The target is an Actinomycetes protein containing a saccharopine dehydrogenase-like C-terminal domain: MAFFGGLGDLLAIAAMGDWTAADEVHVAYGLSSWRPTAGTRAAGTVSRERRDGRRVRFTGGKLEYHRDALPSLTWTFPEPMGVRPVLGEFSMADVVTIPSHLAVPEVRSYMTVEAAEDLSAPDTPAPAAADERGRSDQTFLVDVVVRSGGRERRATASGRDIYAVSAPLAVEAVGRILTGRTRTTGMAAAGEMFDAADFLHALAAHLSFDLCR

The starting binder is an antibody Fv: VH: EVQLQESGPSLVKPSQTLSLTCSVTGDSVSRNSWSWIRKFPGNKLEYMGYIDPDDNIDYHPSLKSRISITRDTSKNQHYLQLSSVTTEDTATYYCANNLLAYWGEGTLVTVSA VL: DIVLTQSPATLSVTPGDSVSLSCRASQSIYDNLHWYQQKSHESPRLLIKYTSKLLSGIPSRFSGSGSGTDFTLSINSVETEDFGMYFCQQNKKLPLTFGGGTKLEIK

The two are predicted to dock like this:
Amino acid sequence: MAFFGGLGDLLAIAAMGDWTAADEVHVAYGLSSWRPTAGTRAAGTVSRERRDGRRVRFTGGKLEYHRDALPSLTWTFPEPMGVRPVLGEFSMADVVTIPSHLAVPEVRSYMTVEAAEDLSAPDTPAPAAADERGRSDQTFLVDVVVRSGGRERRATASGRDIYAVSAPLAVEAVGRILTGRTRTTGMAAAGEMFDAADFLHALAAHLSFDLCR
Amino acid sequence: EVQLQESGPSLVKPSQTLSLTCSVTGDSVSRNSWSWIRKFPGNKLEYMGYIDPDDNIDYHPSLKSRISITRDTSKNQHYLQLSSVTTEDTATYYCANNLLAYWGEGTLVTVSA
Amino acid sequence: DIVLTQSPATLSVTPGDSVSLSCRASQSIYDNLHWYQQKSHESPRLLIKYTSKLLSGIPSRFSGSGSGTDFTLSINSVETEDFGMYFCQQNKKLPLTFGGGTKLEIK
Repeated sequence: MAFFGGLGDLLAIAAMGDWTAADEVHVAYGLSSWRPTAGTRAAGTVSRERRDGRRVRFTGGKLEYHRDALPSLTWTFPEPMGVRPVLGEFSMADVVTIPSHLAVPEVRSYMTVEAAEDLSAPDTPAPAAADERGRSDQTFLVDVVVRSGGRERRATASGRDIYAVSAPLAVEAVGRILTGRTRTTGMAAAGEMFDAADFLHALAAHLSFDLCR
Repeated sequence: EVQLQESGPSLVKPSQTLSLTCSVTGDSVSRNSWSWIRKFPGNKLEYMGYIDPDDNIDYHPSLKSRISITRDTSKNQHYLQLSSVTTEDTATYYCANNLLAYWGEGTLVTVSA
Repeated sequence: DIVLTQSPATLSVTPGDSVSLSCRASQSIYDNLHWYQQKSHESPRLLIKYTSKLLSGIPSRFSGSGSGTDFTLSINSVETEDFGMYFCQQNKKLPLTFGGGTKLEIK
């Protein structure tokens, strides 16, 4: 379970609530900066090589590979992030994991331009601790919008240092598996395996979130 | 390299509709968001609105009843229409990208009888 | 609408002087403040985004600081090409708004 692909999936399920299907799911990542670890860079390189340099999006109920330039648009995040330019159709695990278990023909991920530029720069330094606990000063918001039949529901999570949140996510997931608090057995997406709202509330020491519309 | 160029009439009569074209080179109108801004005499800048790749629109509330922003992806152009103009709409009109980092050259539009 | 108030309206200086231009927001905009330069007969040019992030190609004599409601653009050792209008702009919320501008002119 990683920050990317795990948290977005849980938020999507929480936003769905009692809906069993939706027309669209949008997952927007509002990062103040993105200083990738060596592992993140290596994973990105392998993913690009396996895709032959192509980008991915989920549209029309299918995973689509393409070489189009990413769309640039505006996303209004909750405070303090505010109105930010984002790159749409960003190639994230969400466009694979969410439609693997939700009946949704359109899944789009978005990344703030500032974070995308940080990731692309070859000389971007690795994360640096900014406090006594080794956490960086990076802030993040994950803003998930689900739409169906002209209606919209939203779930948001925020916090500090995306890499510092990954371990609590993994520990919670392992704890639930070991105690039988899962909806499935074997390997599954986080939103499929767990009660999303309950899982997210268990992480309240690490995340601030708003699971209401 | 992204370049933006405004075109349209430099003189419009009161009560008419102001229509401007923004031609884009070096980027795709269909995959990006595009904005309009105007600069009044006296150096006051006003953000007017934008259109995004999904045809979602945001307009400045003071203009909402009179403004229309549209696009033609086959021509790689986007357009501003402002209806029922008055002399107070005299300004230099600019198109810009979503980030307001790239601006066109601007075109002065005078509203006068 | 978030109102941005720039001061002074006009600043007359000699090349080589160092100057500071003020922008004040009607409510906290956190770091969502950007600075533009507009010279006569030219389009606005983005200098600084998010309070202090200098754009590529902008001279290092320009810098930005502040947070919340009070922001400053500083020019160390003004050069002749720096004369013109300077605007601040916020992106905390829609509609995006600009300050009234500061004219930097030769003394």

The site runs mainly from A69 to P85 of the target, through loops and strands, and takes in the helical residues E114 and E117. The heavy chain lies mostly along P71 to T74, while the light chain meets E79 to R84 and the helix. Binder residues are marked heavy or light, and unmarked residues belong to the target. Numbering is sequential along each chain. All effects on binding are read from computed models of the complex, so neither structures nor outcomes are measured. Each variant is compared with the reference, the best design so far.

The first swap, heavy N98Y, replaces a CDR-H3 asparagine that rests against L73 and hydrogen-bonds to its backbone. Predicted affinity is far lower. The variant has no reliably modelled binding mode, so new contacts cannot be assigned, but the ring may be too large for this space.

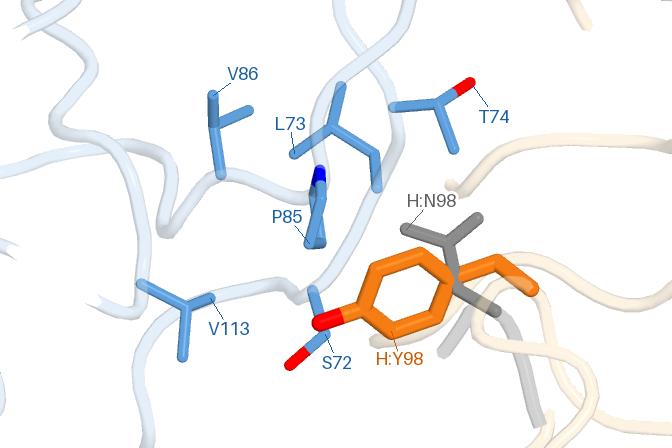
Heavy N98Y near S72, L73, T74 and P85, with the old side chain gray, the new one orange and target residues blue. In every panel, a dashed line is a polar contact in that particular model; the description keeps to bonds found in a majority of the models.

Light Y30G removes a CDR-L1 tyrosine that lies across E79 and P80 and hydrogen-bonds to E79. This variant is predicted to bind much worse, and its placement on the target is uncertain. Glycine offers neither a ring to cover the proline nor a hydroxyl for the carboxylate, which probably accounts for the loss.

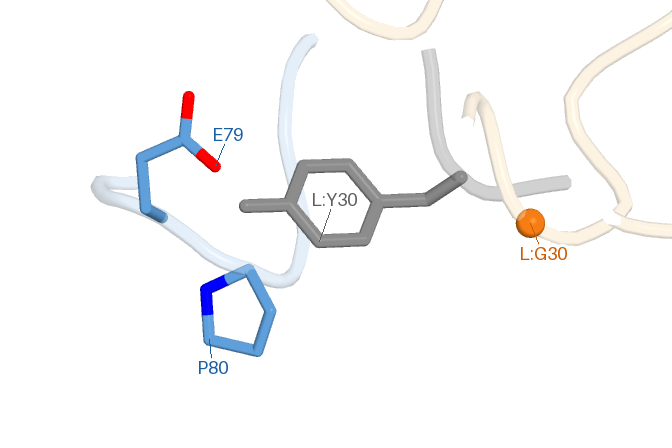
Light Y30G beside E79 and P80.

In CDR-H2, heavy D52V exchanges an aspartate that only grazes L73 for a small hydrophobic residue. The predicted effect is neutral. Valine just reaches T74, and heavy S33 gains a hydrogen bond to the T74 backbone. However, heavy R31 and heavy N32 lose contacts with S72, and heavy D54 comes near the like-charged E24. Gains and losses may simply cancel.

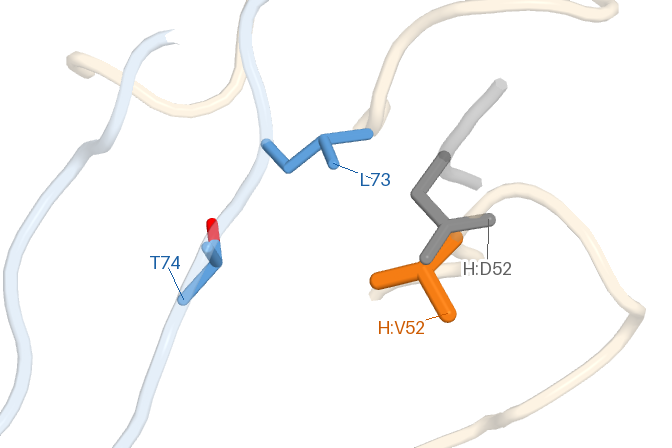
Heavy D52V with L73 and T74.

Heavy P53A changes the next residue, a proline that sits against P71. Predicted affinity is higher, and the variant becomes the reference. Alanine keeps the P71 contact and adds a main-chain hydrogen bond with S72. Heavy D52 and heavy D54 settle against L73, although CDR-H1 gives up some hydrogen bonding. Unlike proline, alanine has a backbone NH and no constraining ring, which plausibly helps the loop pair with the target strand.

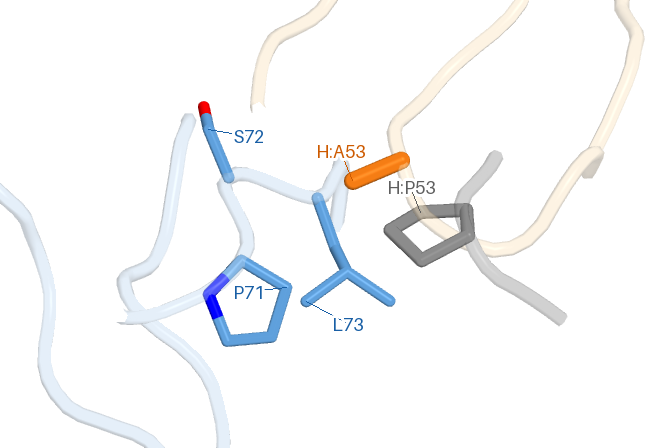
Heavy P53A alongside P71, S72 and L73.

Heavy N98R returns to the CDR-H3 asparagine, which in this reference only brushes S72. The predicted effect is strongly negative, and no dependable model of the complex emerges. Since tyrosine and arginine differ in chemistry but are both large, lack of room is a likely common cause.

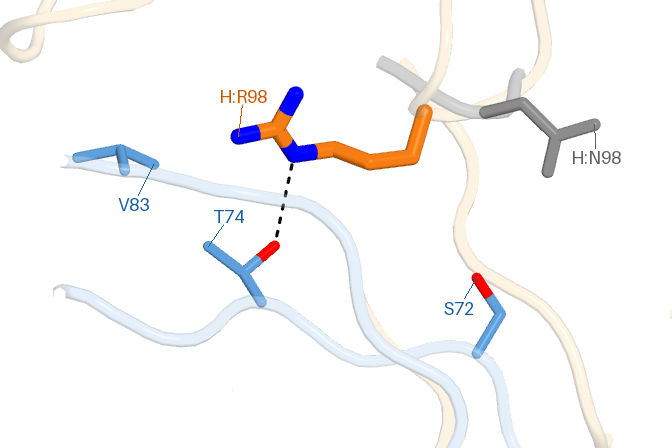
Heavy N98R near S72, T74 and V83.

Heavy D54S puts serine in place of the CDR-H2 aspartate now leaning on L73. Predicted affinity is essentially unchanged, and the swap is not kept. Serine makes less contact with L73, while heavy L99 picks up packing against V83 and R84. The negative charge here appears dispensable.

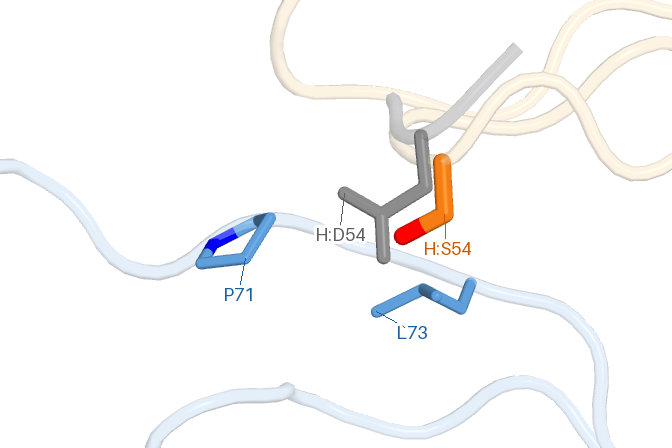
Heavy D54S next to P71 and L73.

In CDR-L3, light N91M replaces an asparagine that hydrogen-bonds to the V83 backbone through both its main chain and its side chain. The variant is predicted to bind about as well as the reference, which stands. Methionine preserves the main-chain bond and lies against V83, so nonpolar contact may make up for the missing amide.

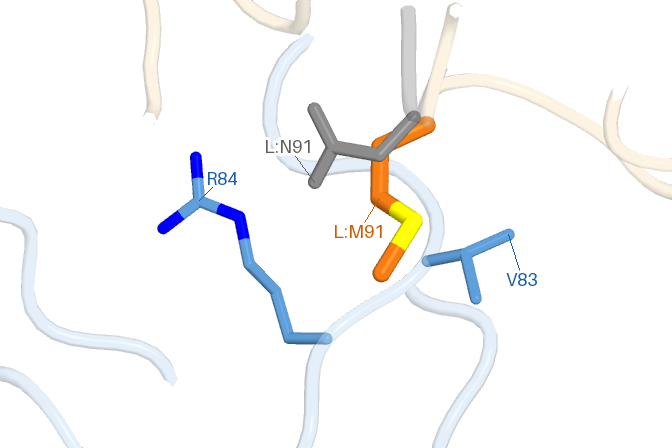
Light N91M with V83 and R84.

Heavy N32G strips the side chain from a CDR-H1 asparagine in contact with S72. The predicted effect is positive, and the swap joins heavy P53A in the reference. Glycine hardly meets S72, but the adjacent heavy S33 now rests against it. Extra backbone freedom may let the loop seat more comfortably, though the contacts alone do not explain the gain.

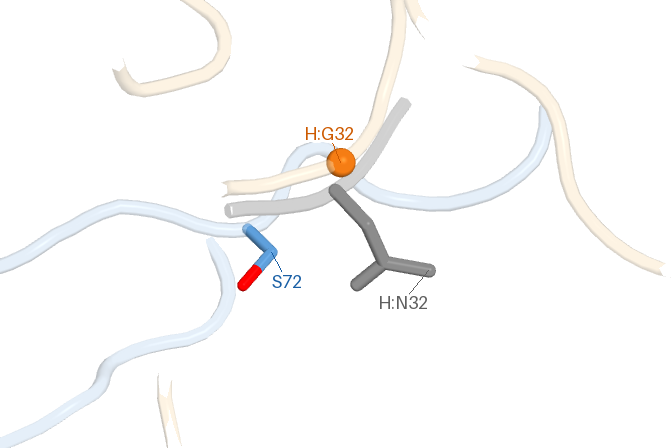
Heavy N32G beside S72.

Heavy S33Y turns that adjacent serine, with its S72 contact, into tyrosine. Predicted affinity is sharply lower, and the binder can no longer be placed with confidence. The loop probably runs too close to the target strand to admit an aromatic ring.

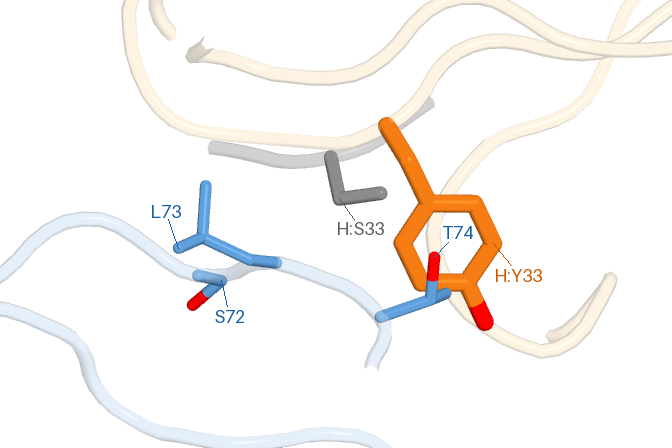
Heavy S33Y facing S72, L73 and T74.

Heavy D52L revisits an aspartate whose surroundings have changed: it now packs against L73 and hydrogen-bonds to the T74 backbone. The variant is predicted to bind far worse, with no trustworthy geometry to inspect. Leucine has no polar group to keep that bond. Valine may have been tolerated earlier because it is smaller, or because the aspartate was then scarcely engaged.

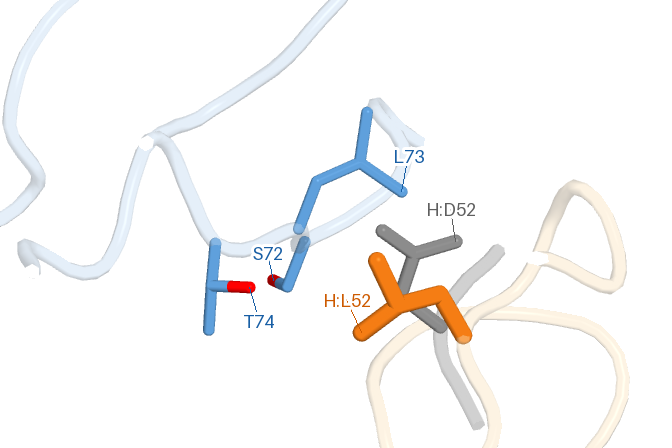
Heavy D52L near S72, L73 and T74.

Light K49H alters a framework lysine that lies against E114 and forms salt bridges with both E114 and E117. A large negative effect is predicted, and the arrangement of the complex is left in doubt. Histidine is shorter and mostly uncharged at neutral pH, so it is presumably a poor partner for this acidic stretch of helix.

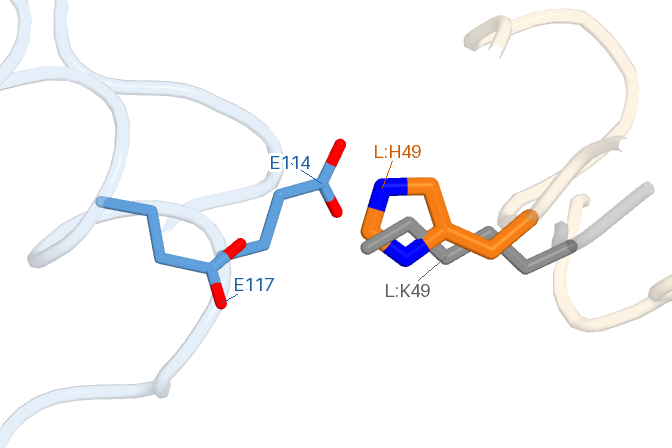
Light K49H opposite E114 and E117.

Heavy Y50N shortens a CDR-H2 tyrosine that rests on T74. Predicted affinity holds about level, and the reference keeps its tyrosine. Asparagine makes only glancing contact with T74, which suggests that the ring's packing contributes little.

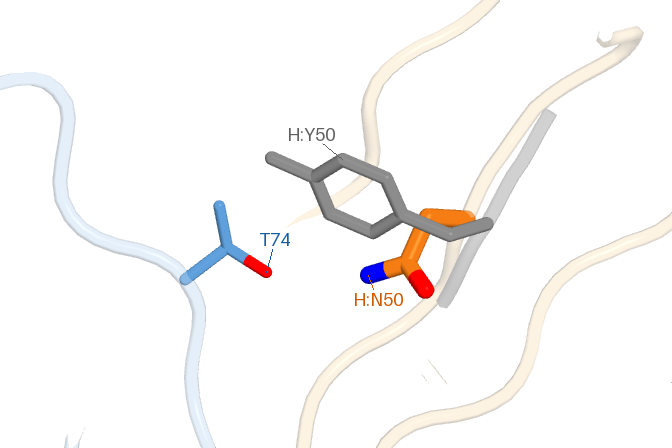
Heavy Y50N next to T74.

Light K92L replaces a CDR-L3 lysine that both packs against E79 and pairs with its charge. This variant is predicted to bind better and becomes the reference. Leucine retains the packing, while the neighbouring light K93 takes over the salt bridge. The benefit may come from this division of labour, which adds a nonpolar side chain without leaving E79 short of a countercharge.

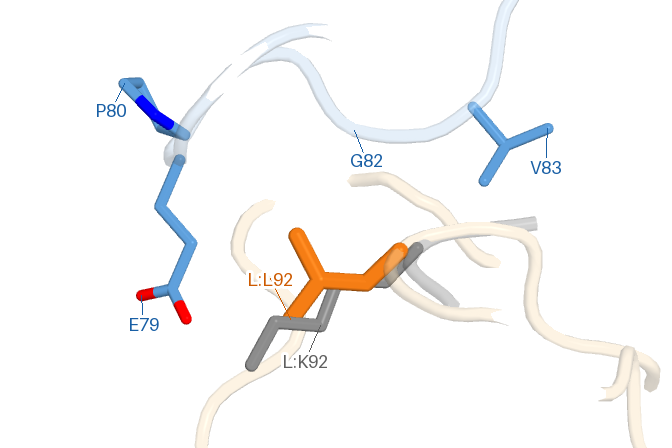
Light K92L among E79, P80, G82 and V83.

Heavy D52F introduces a ring where the aspartate touches L73 and bonds to the T74 backbone. Predicted affinity is lower. Phenylalanine lies against T74, and heavy S33 and heavy Y50 gain hydrogen bonds to that residue. Meanwhile heavy R31 and heavy A53 lose their main-chain bonds with S72, and heavy A53 leaves P71. The new contacts at T74 apparently do not repay the lost backbone pairing.

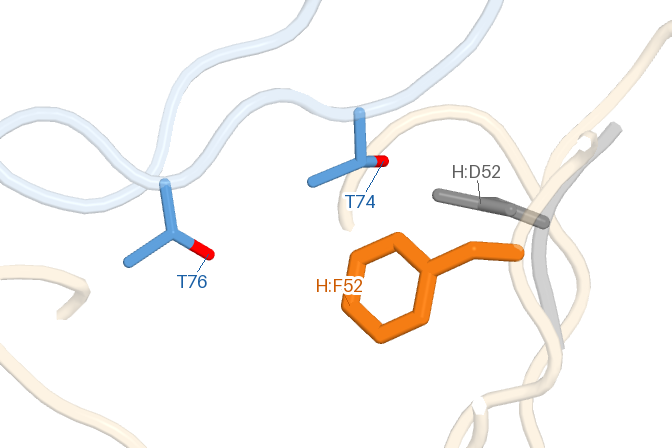
Heavy D52F near T74 and T76, with the old binder superimposed on the new pose.

The best design overall carries heavy N32G + heavy P53A + light K92L: VH: EVQLQESGPSLVKPSQTLSLTCSVTGDSVSRGSWSWIRKFPGNKLEYMGYIDADDNIDYHPSLKSRISITRDTSKNQHYLQLSSVTTEDTATYYCANNLLAYWGEGTLVTVSA VL: DIVLTQSPATLSVTPGDSVSLSCRASQSIYDNLHWYQQKSHESPRLLIKYTSKLLSGIPSRFSGSGSGTDFTLSINSVETEDFGMYFCQQNLKLPLTFGGGTKLEIK

It is predicted to bind far better than the starting antibody, although its modelled interface is only moderately certain.

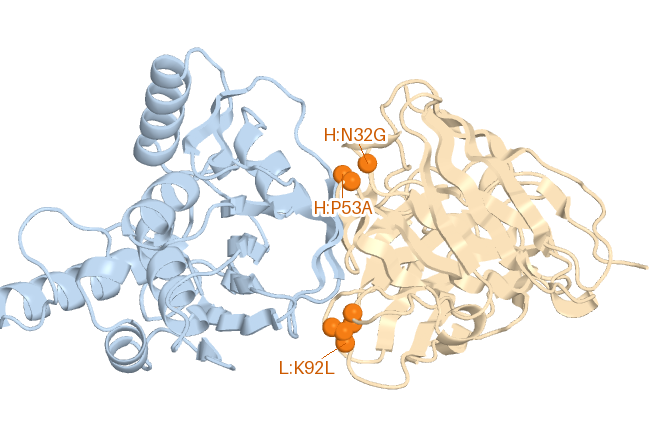
The whole final complex, with the target pale blue, the binder pale orange and side chains that differ from the start as orange spheres.

Against this target, the predictions favor a heavy chain that can bring its backbone close to P71 through T74. Heavy R31 and heavy A53 pair with the S72 main chain, and the residues around them are best kept compact: glycine at heavy 32, serine at heavy 33, a hydrogen-bonding aspartate at heavy 52 and asparagine at heavy 98. Heavy 50, heavy 54 and light 91 each tolerate the one alternative tried.

On the light chain, the models favor tyrosine at light 30 over E79 and P80, leucine at light 92 with light K93 supplying the charge for E79, and lysine at light 49 facing the acidic helix. Light D31 and light N32 engage R84, and light K53 pairs with E114, though no swap tests these contacts. The predictions argue against bulk at heavy 33 or heavy 98, large hydrophobic residues at heavy 52, removal of the light Y30 side chain, and loss of the positive charge at light 49.